Researcher: What is the target, and where does the binder sit?

Modeller: It is the flagellar protein FliT from Halothiobacillus. The site is mostly helical, with nonpolar side chains among lysines and arginines.

Researcher: Here is the target sequence: MAAPLPSVLVDRLSLLQRLGSEVDAEAVLWLADRTGAHDETALNSIAEARRMIELTVDMAMAADYAEHPMVLAMRDEWEQRFARIKIEMKDKYKSLADSLQQQAQQTRAVRAYMSTQGASF

And the starting minibinder: NPITREEIARMVRSQPDVPESDYEAVIDAVADGVEAVNPDGDGSPEEQRASARWFLEQAKKLGAIKRAYDGLDDDDELAR

Modeller: Every structure and binding outcome here is computed, with nothing measured. Each mutant is compared with the parent, the best design so far.

Researcher: What do L62V and E77D do?

Modeller: Predicted affinity is far lower, with no reliable pose. The parent's Leu62 rests on target Tyr93, Leu96 and Ala97, and its Glu77 backbone hydrogen-bonds to target Arg75. Both swaps shorten side chains, and either could be responsible.

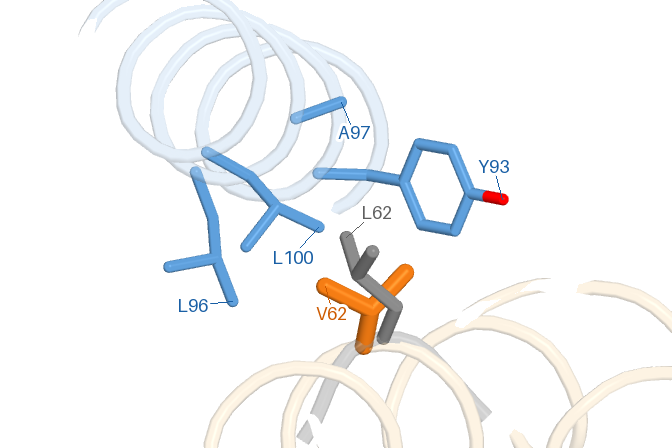
L62V overlaid on the parent's pose near target Tyr93, Leu96 and Ala97, with the old side chain gray, the new orange and target residues blue. These views use one predicted model apiece and draw its polar contacts as dashes; only those that persist from model to model count as bonds in the text.

Researcher: And A64V with I65T?

Modeller: Computed binding goes down sharply, and placement becomes uncertain. Binder Ala64 only grazes target Leu43, but Ile65 nestles against target Trp30, Met89 and Tyr93. A smaller, polar threonine probably suits that greasy patch poorly, though it isn't tested alone.

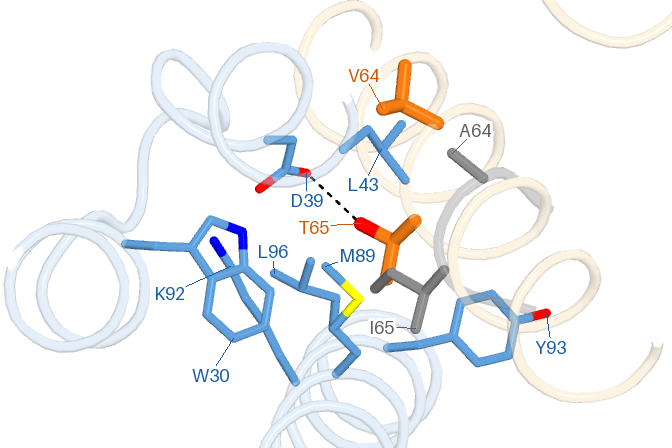
A64V and I65T near target Trp30, Leu43, Met89 and Tyr93.

Researcher: How about Y69F with E77D?

Modeller: The pair is predicted to be strongly deleterious, leaving no dependable pose. Binder Tyr69, lying against target Lys86 and Met89, loses only its hydroxyl. E77D recurs, making it a suspect without isolating it.

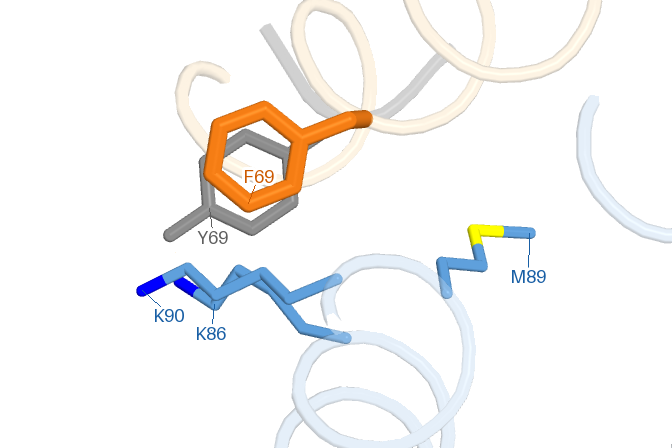
Y69F beside target Lys86, Met89 and Lys90.

Researcher: What about G43D and L62M?

Modeller: This mutant comes out far behind in the prediction. Binder loop residue 43 loses its faint touch on target Arg111, while Met62 keeps leucine's partners and adds target Leu100. These contacts don't explain the drop.

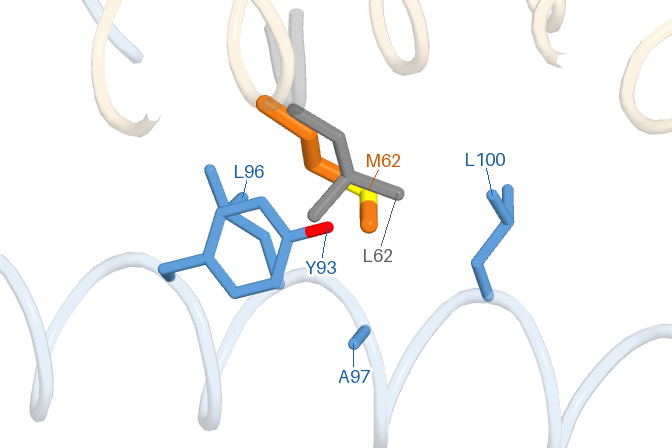
L62M among target Tyr93, Leu96, Ala97 and Leu100.

Researcher: Y69E together with G71L?

Modeller: They are expected to reduce affinity greatly, and no trustworthy pose emerges. Glutamate removes the binder's ring from target Met89. Leucine may crowd the spot where the binder's Gly71 backbone hydrogen-bonds to target Arg50.

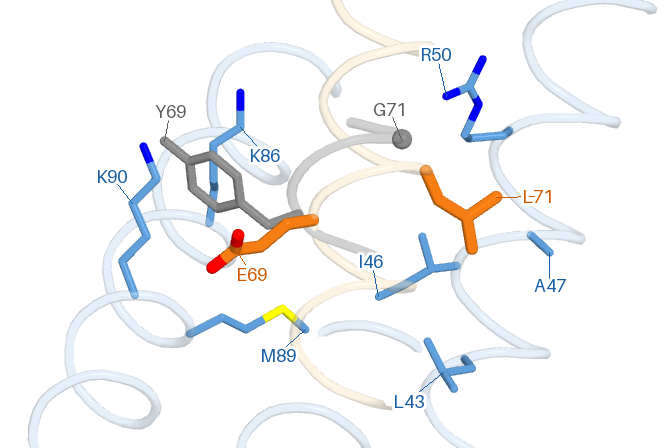
Y69E and G71L near target Arg50, Lys86 and Met89.

Researcher: What does I65V do alone?

Modeller: Predicted affinity is much lower, without a settled pose. Valine is just one carbon smaller, so the patch formed by target Trp30, Met89 and Tyr93 seems to need isoleucine's full reach.

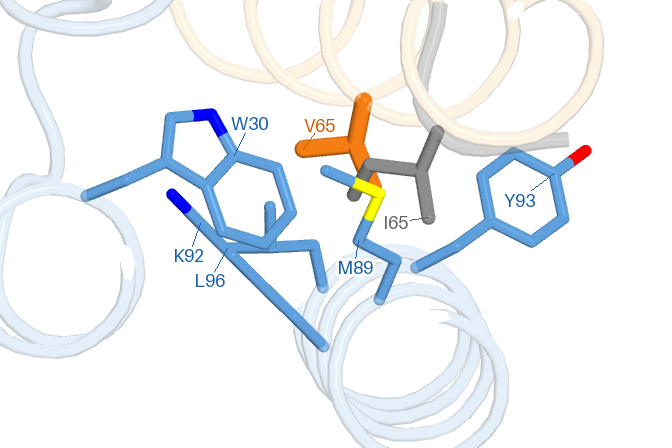
I65V facing target Trp30, Met89 and Tyr93.

Researcher: And L78P with R80A, at the binder's tail?

Modeller: Computed binding goes down. Binder Leu78 gives up target Trp78, Glu79 and Phe82, and Arg80 loses its salt bridge to target Asp58. Neither replacement holds a contact, and binder Asp75 now sits near the like-charged target Glu54.

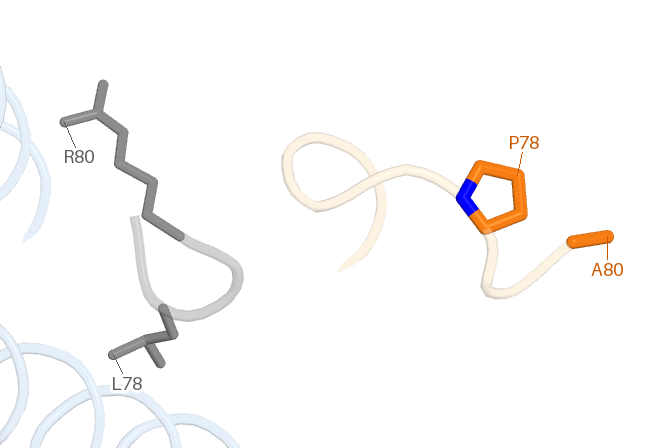
L78P and R80A, with the old binder overlaid on the new pose and no target residue near enough to draw.

Researcher: How do K61R and A68V fare?

Modeller: They are expected to enhance affinity, and this mutant becomes the parent. Binder Arg61 keeps lysine's contact with target Leu96 and adds a salt bridge to target Asp39, despite the positive target Lys92 nearby. Binder Val68 extends alanine's contact with target Met89 to Leu43 and Ile46. Either gain could outweigh the packing lost at binder Leu72 and Arg80.

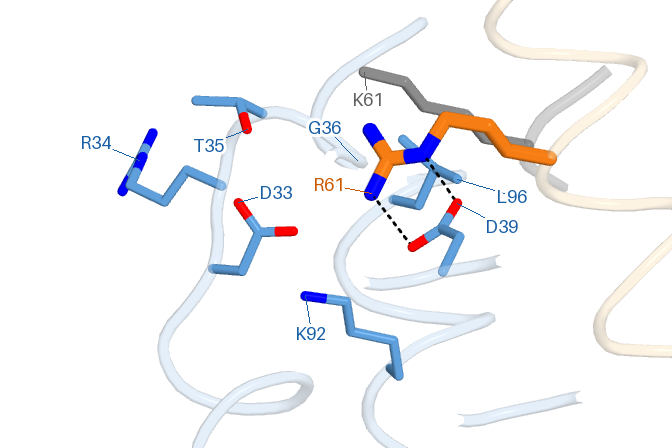
K61R near target Asp39, Lys92 and Leu96.

Researcher: What about G33L with Y69F?

Modeller: Predicted affinity is higher, so both carry forward. Binder Gly33 has no stable partner, whereas leucine reaches target Leu100 and Gln101, though binder Trp54 loses its packing. Binder Phe69 keeps tyrosine's contacts with target Lys86, Met89 and Lys90. The new leucine contact is the likelier cause.

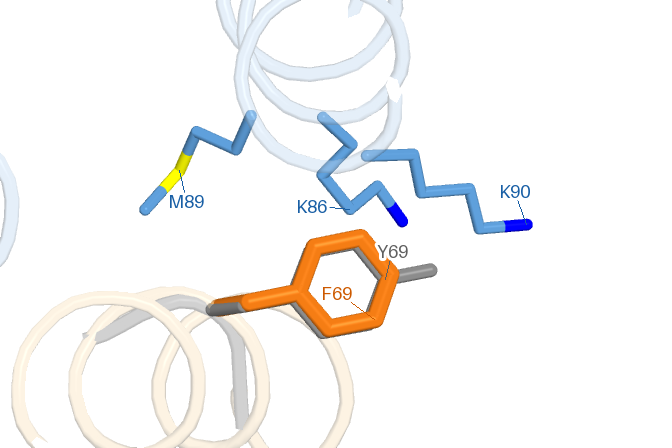
Y69F against target Lys86, Met89 and Lys90.

Researcher: And N38Y, in the binder's loop?

Modeller: It is predicted to be beneficial and joins the parent. Asparagine hardly reaches target Arg111 by now, while tyrosine lies against it, plausibly because aromatic rings pair well with arginine's flat, charged end. The backbones of binder Val37 and Asp42 gain hydrogen bonds to that arginine, and binder Ile65 picks up target Leu43.

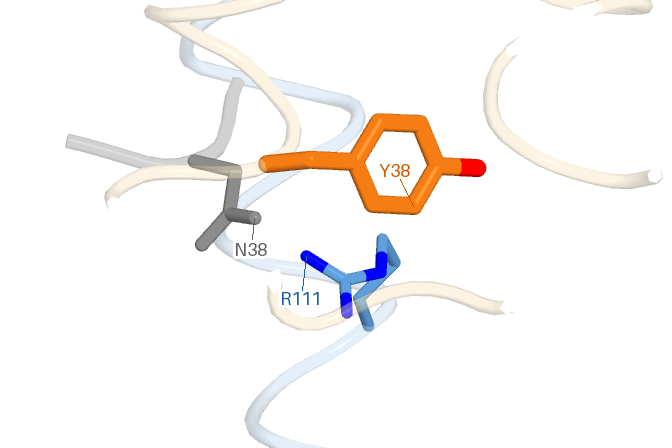
N38Y beside target Arg111.

Researcher: What happens with F69K?

Modeller: It is predicted to be neutral, so the parent stays. Lysine still touches target Lys86 and Met89, presumably through its carbon chain, but drops Lys90, and binder Ile65 loses target Leu43. A ring appears dispensable here.

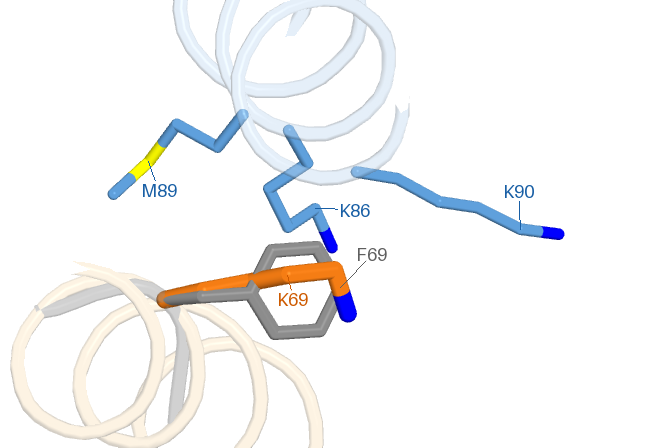
F69K near target Lys86, Met89 and Lys90.

Researcher: V37I and E77K?

Modeller: Computed binding holds about level, and neither is kept. Binder Ile37 repeats valine's contacts with target Ala104, Thr107 and Arg111. Reversing the charge at binder position 77 trades a salt bridge with target Arg50 for one with target Asp58, perhaps an even exchange.

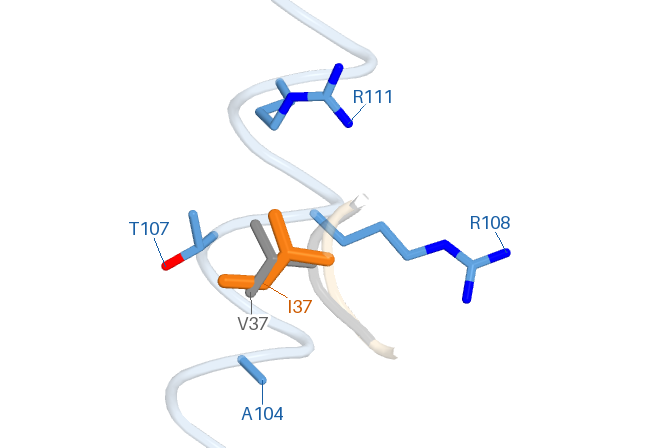
V37I beside target Ala104, Thr107 and Arg111.

Researcher: How about R61K with L78A?

Modeller: Predicted affinity is far lower. Binder Lys61 hydrogen-bonds to the backbone of target Thr35, abandoning Asp39 and Leu96, while binder Ala78 loses the backbone bond to target Arg75. Binder Val68 and Leu72 also leave target Ile46. New contacts elsewhere don't seem to compensate, and the swaps can't be separated.

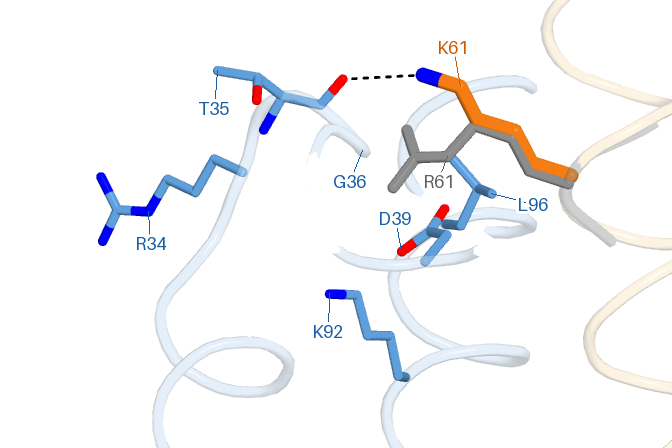
R61K near target Thr35, Asp39 and Leu96.

Researcher: And R61D with D73S?

Modeller: Computed binding goes down steeply. Binder Asp61 faces target Asp39 with a like charge where arginine forms a salt bridge. Binder Ser73 only brushes target Lys86, aspartate's salt-bridge partner. Both losses plausibly contribute.

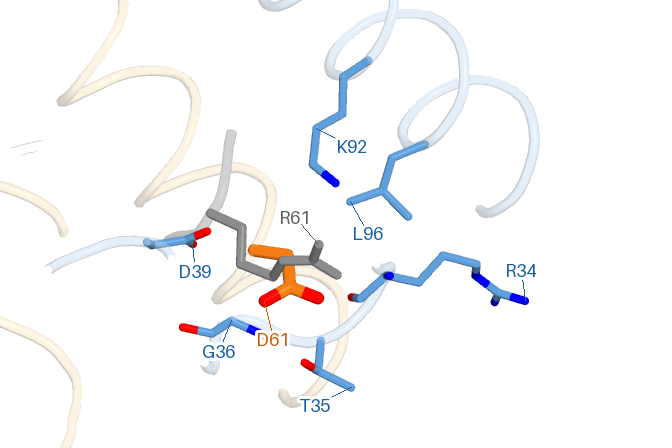
R61D near target Asp39, Lys92 and Leu96.

Researcher: What do L78F and R80E do?

Modeller: The prediction is essentially a tie, leaving the parent in place. Binder Phe78 leans on target Glu79 and Phe82, replacing leucine's backbone bond to target Arg75. Binder position 80 has no lasting partner with either charge, which may explain the tolerance.

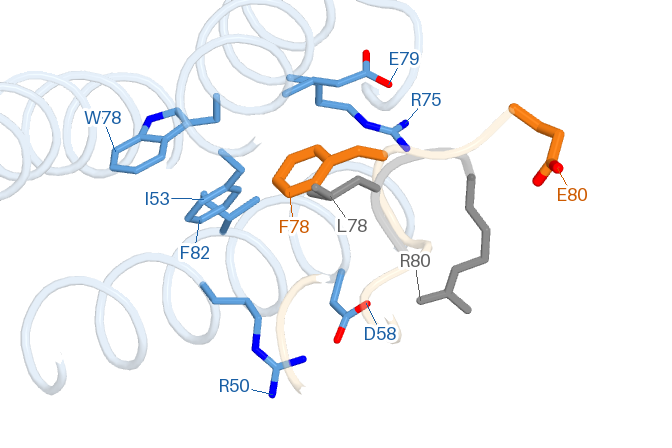
L78F and R80E with target Arg75, Glu79 and Phe82.

Researcher: D42W with G43W?

Modeller: The mutant falls far behind in the prediction and cannot be placed reliably. Binder Asp42 holds target Arg111 through a salt bridge and a backbone hydrogen bond, with Gly43 just alongside. The tryptophans remove that charge and may distort the loop.

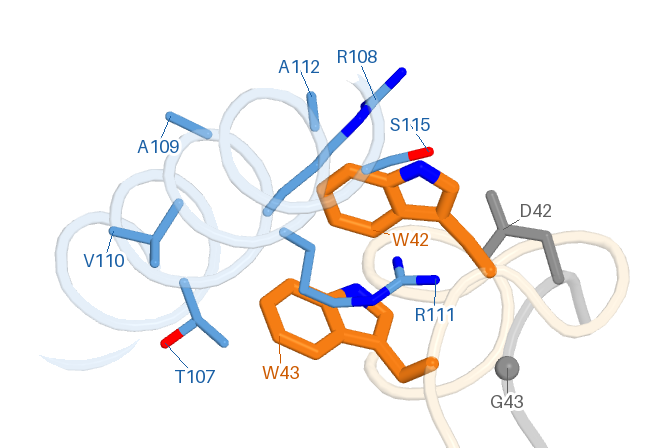
D42W and G43W overlaid on the parent's pose near target Arg108 and Arg111.

Researcher: What about L33G alone?

Modeller: It is expected to reduce affinity greatly. Glycine loses target Leu100 and Gln101 and merely skims Ala104, although binder Trp54 returns to target Leu100. This isolates binder Leu33 as important, probably for its packing and perhaps for steadying its helix.

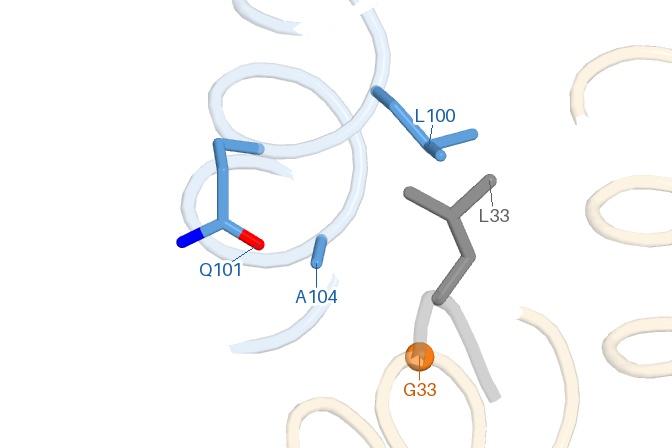
L33G near target Leu100, Gln101 and Ala104.

Researcher: And L33W with K66W?

Modeller: Predicted affinity is much lower, with no credible pose. Tryptophan may be too bulky for leucine's place against target Leu100 and Gln101. The other swap, where binder Lys66 scarcely touches target Tyr93, could also be responsible.

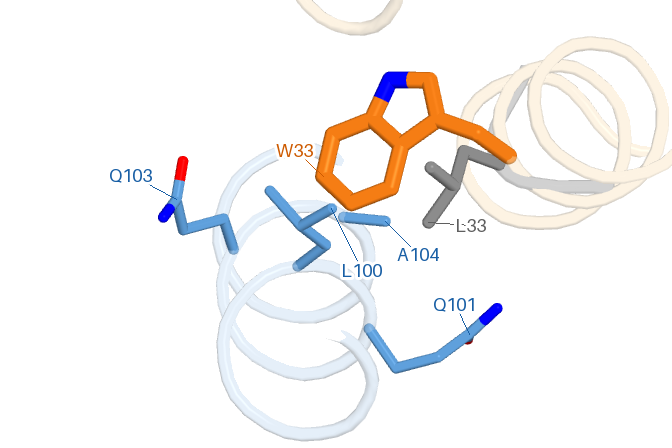
L33W overlaid on the parent's pose near target Leu100 and Gln101.

Researcher: How do L33M and F69I fare?

Modeller: Together they are predicted to be deleterious. Binder Met33 keeps leucine's partners, but Ile69 drops target Lys86, and binder Ile65 loses target Met89. A branched side chain at 69 may disturb that patch, though methionine could share the blame.

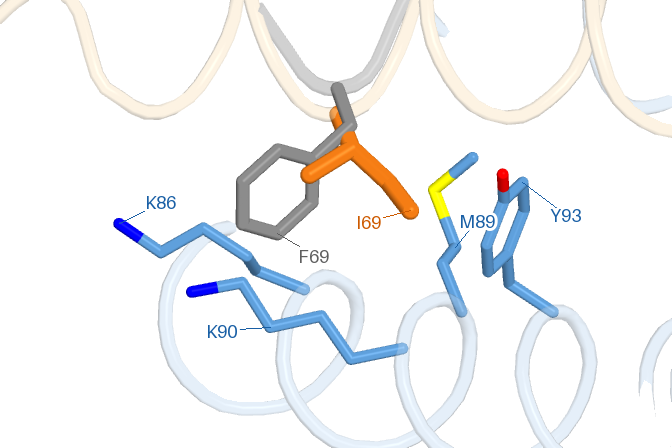
F69I near target Lys86, Met89 and Lys90.

Researcher: Which design is best overall?

Modeller: The one carrying G33L, N38Y, K61R, A68V and Y69F. Its predicted affinity is far higher than the start's, and its modelled interface is confident.

Its sequence is: NPITREEIARMVRSQPDVPESDYEAVIDAVADLVEAVYPDGDGSPEEQRASARWFLEQAKRLGAIKRVFDGLDDDDELAR

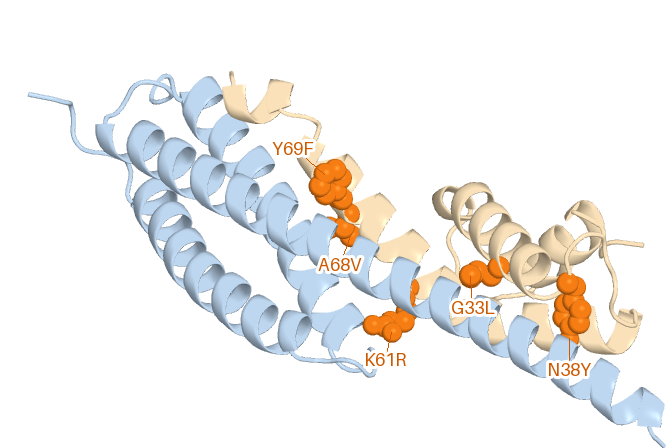
The final complex, with the target pale blue, the binder pale orange and side chains changed from the start as orange spheres.

Researcher: So what does this target want from a binder?

Modeller: The predictions favor closely fitted nonpolar side chains along the target's helices. Single swaps give the firmest evidence: isoleucine at binder position 65 against target Trp30, Met89 and Tyr93, leucine at 33 against target Leu100, and tyrosine at 38 against target Arg111. Binder Leu62, Val68 and Leu72 extend the nonpolar face.

Around it, the predictions favor complementary charges, on evidence from paired swaps: binder Arg61 for target Asp39, binder Asp42 for target Arg111, and binder Asp73 for target Lys86. Binder position 69 accepts phenylalanine or lysine, and the tail tolerates some changes.

The models argue against shrinking binder residues 33 or 65 and, less certainly, against an acid facing target Asp39 or bulky replacements at binder positions 33, 42, 43 and 71.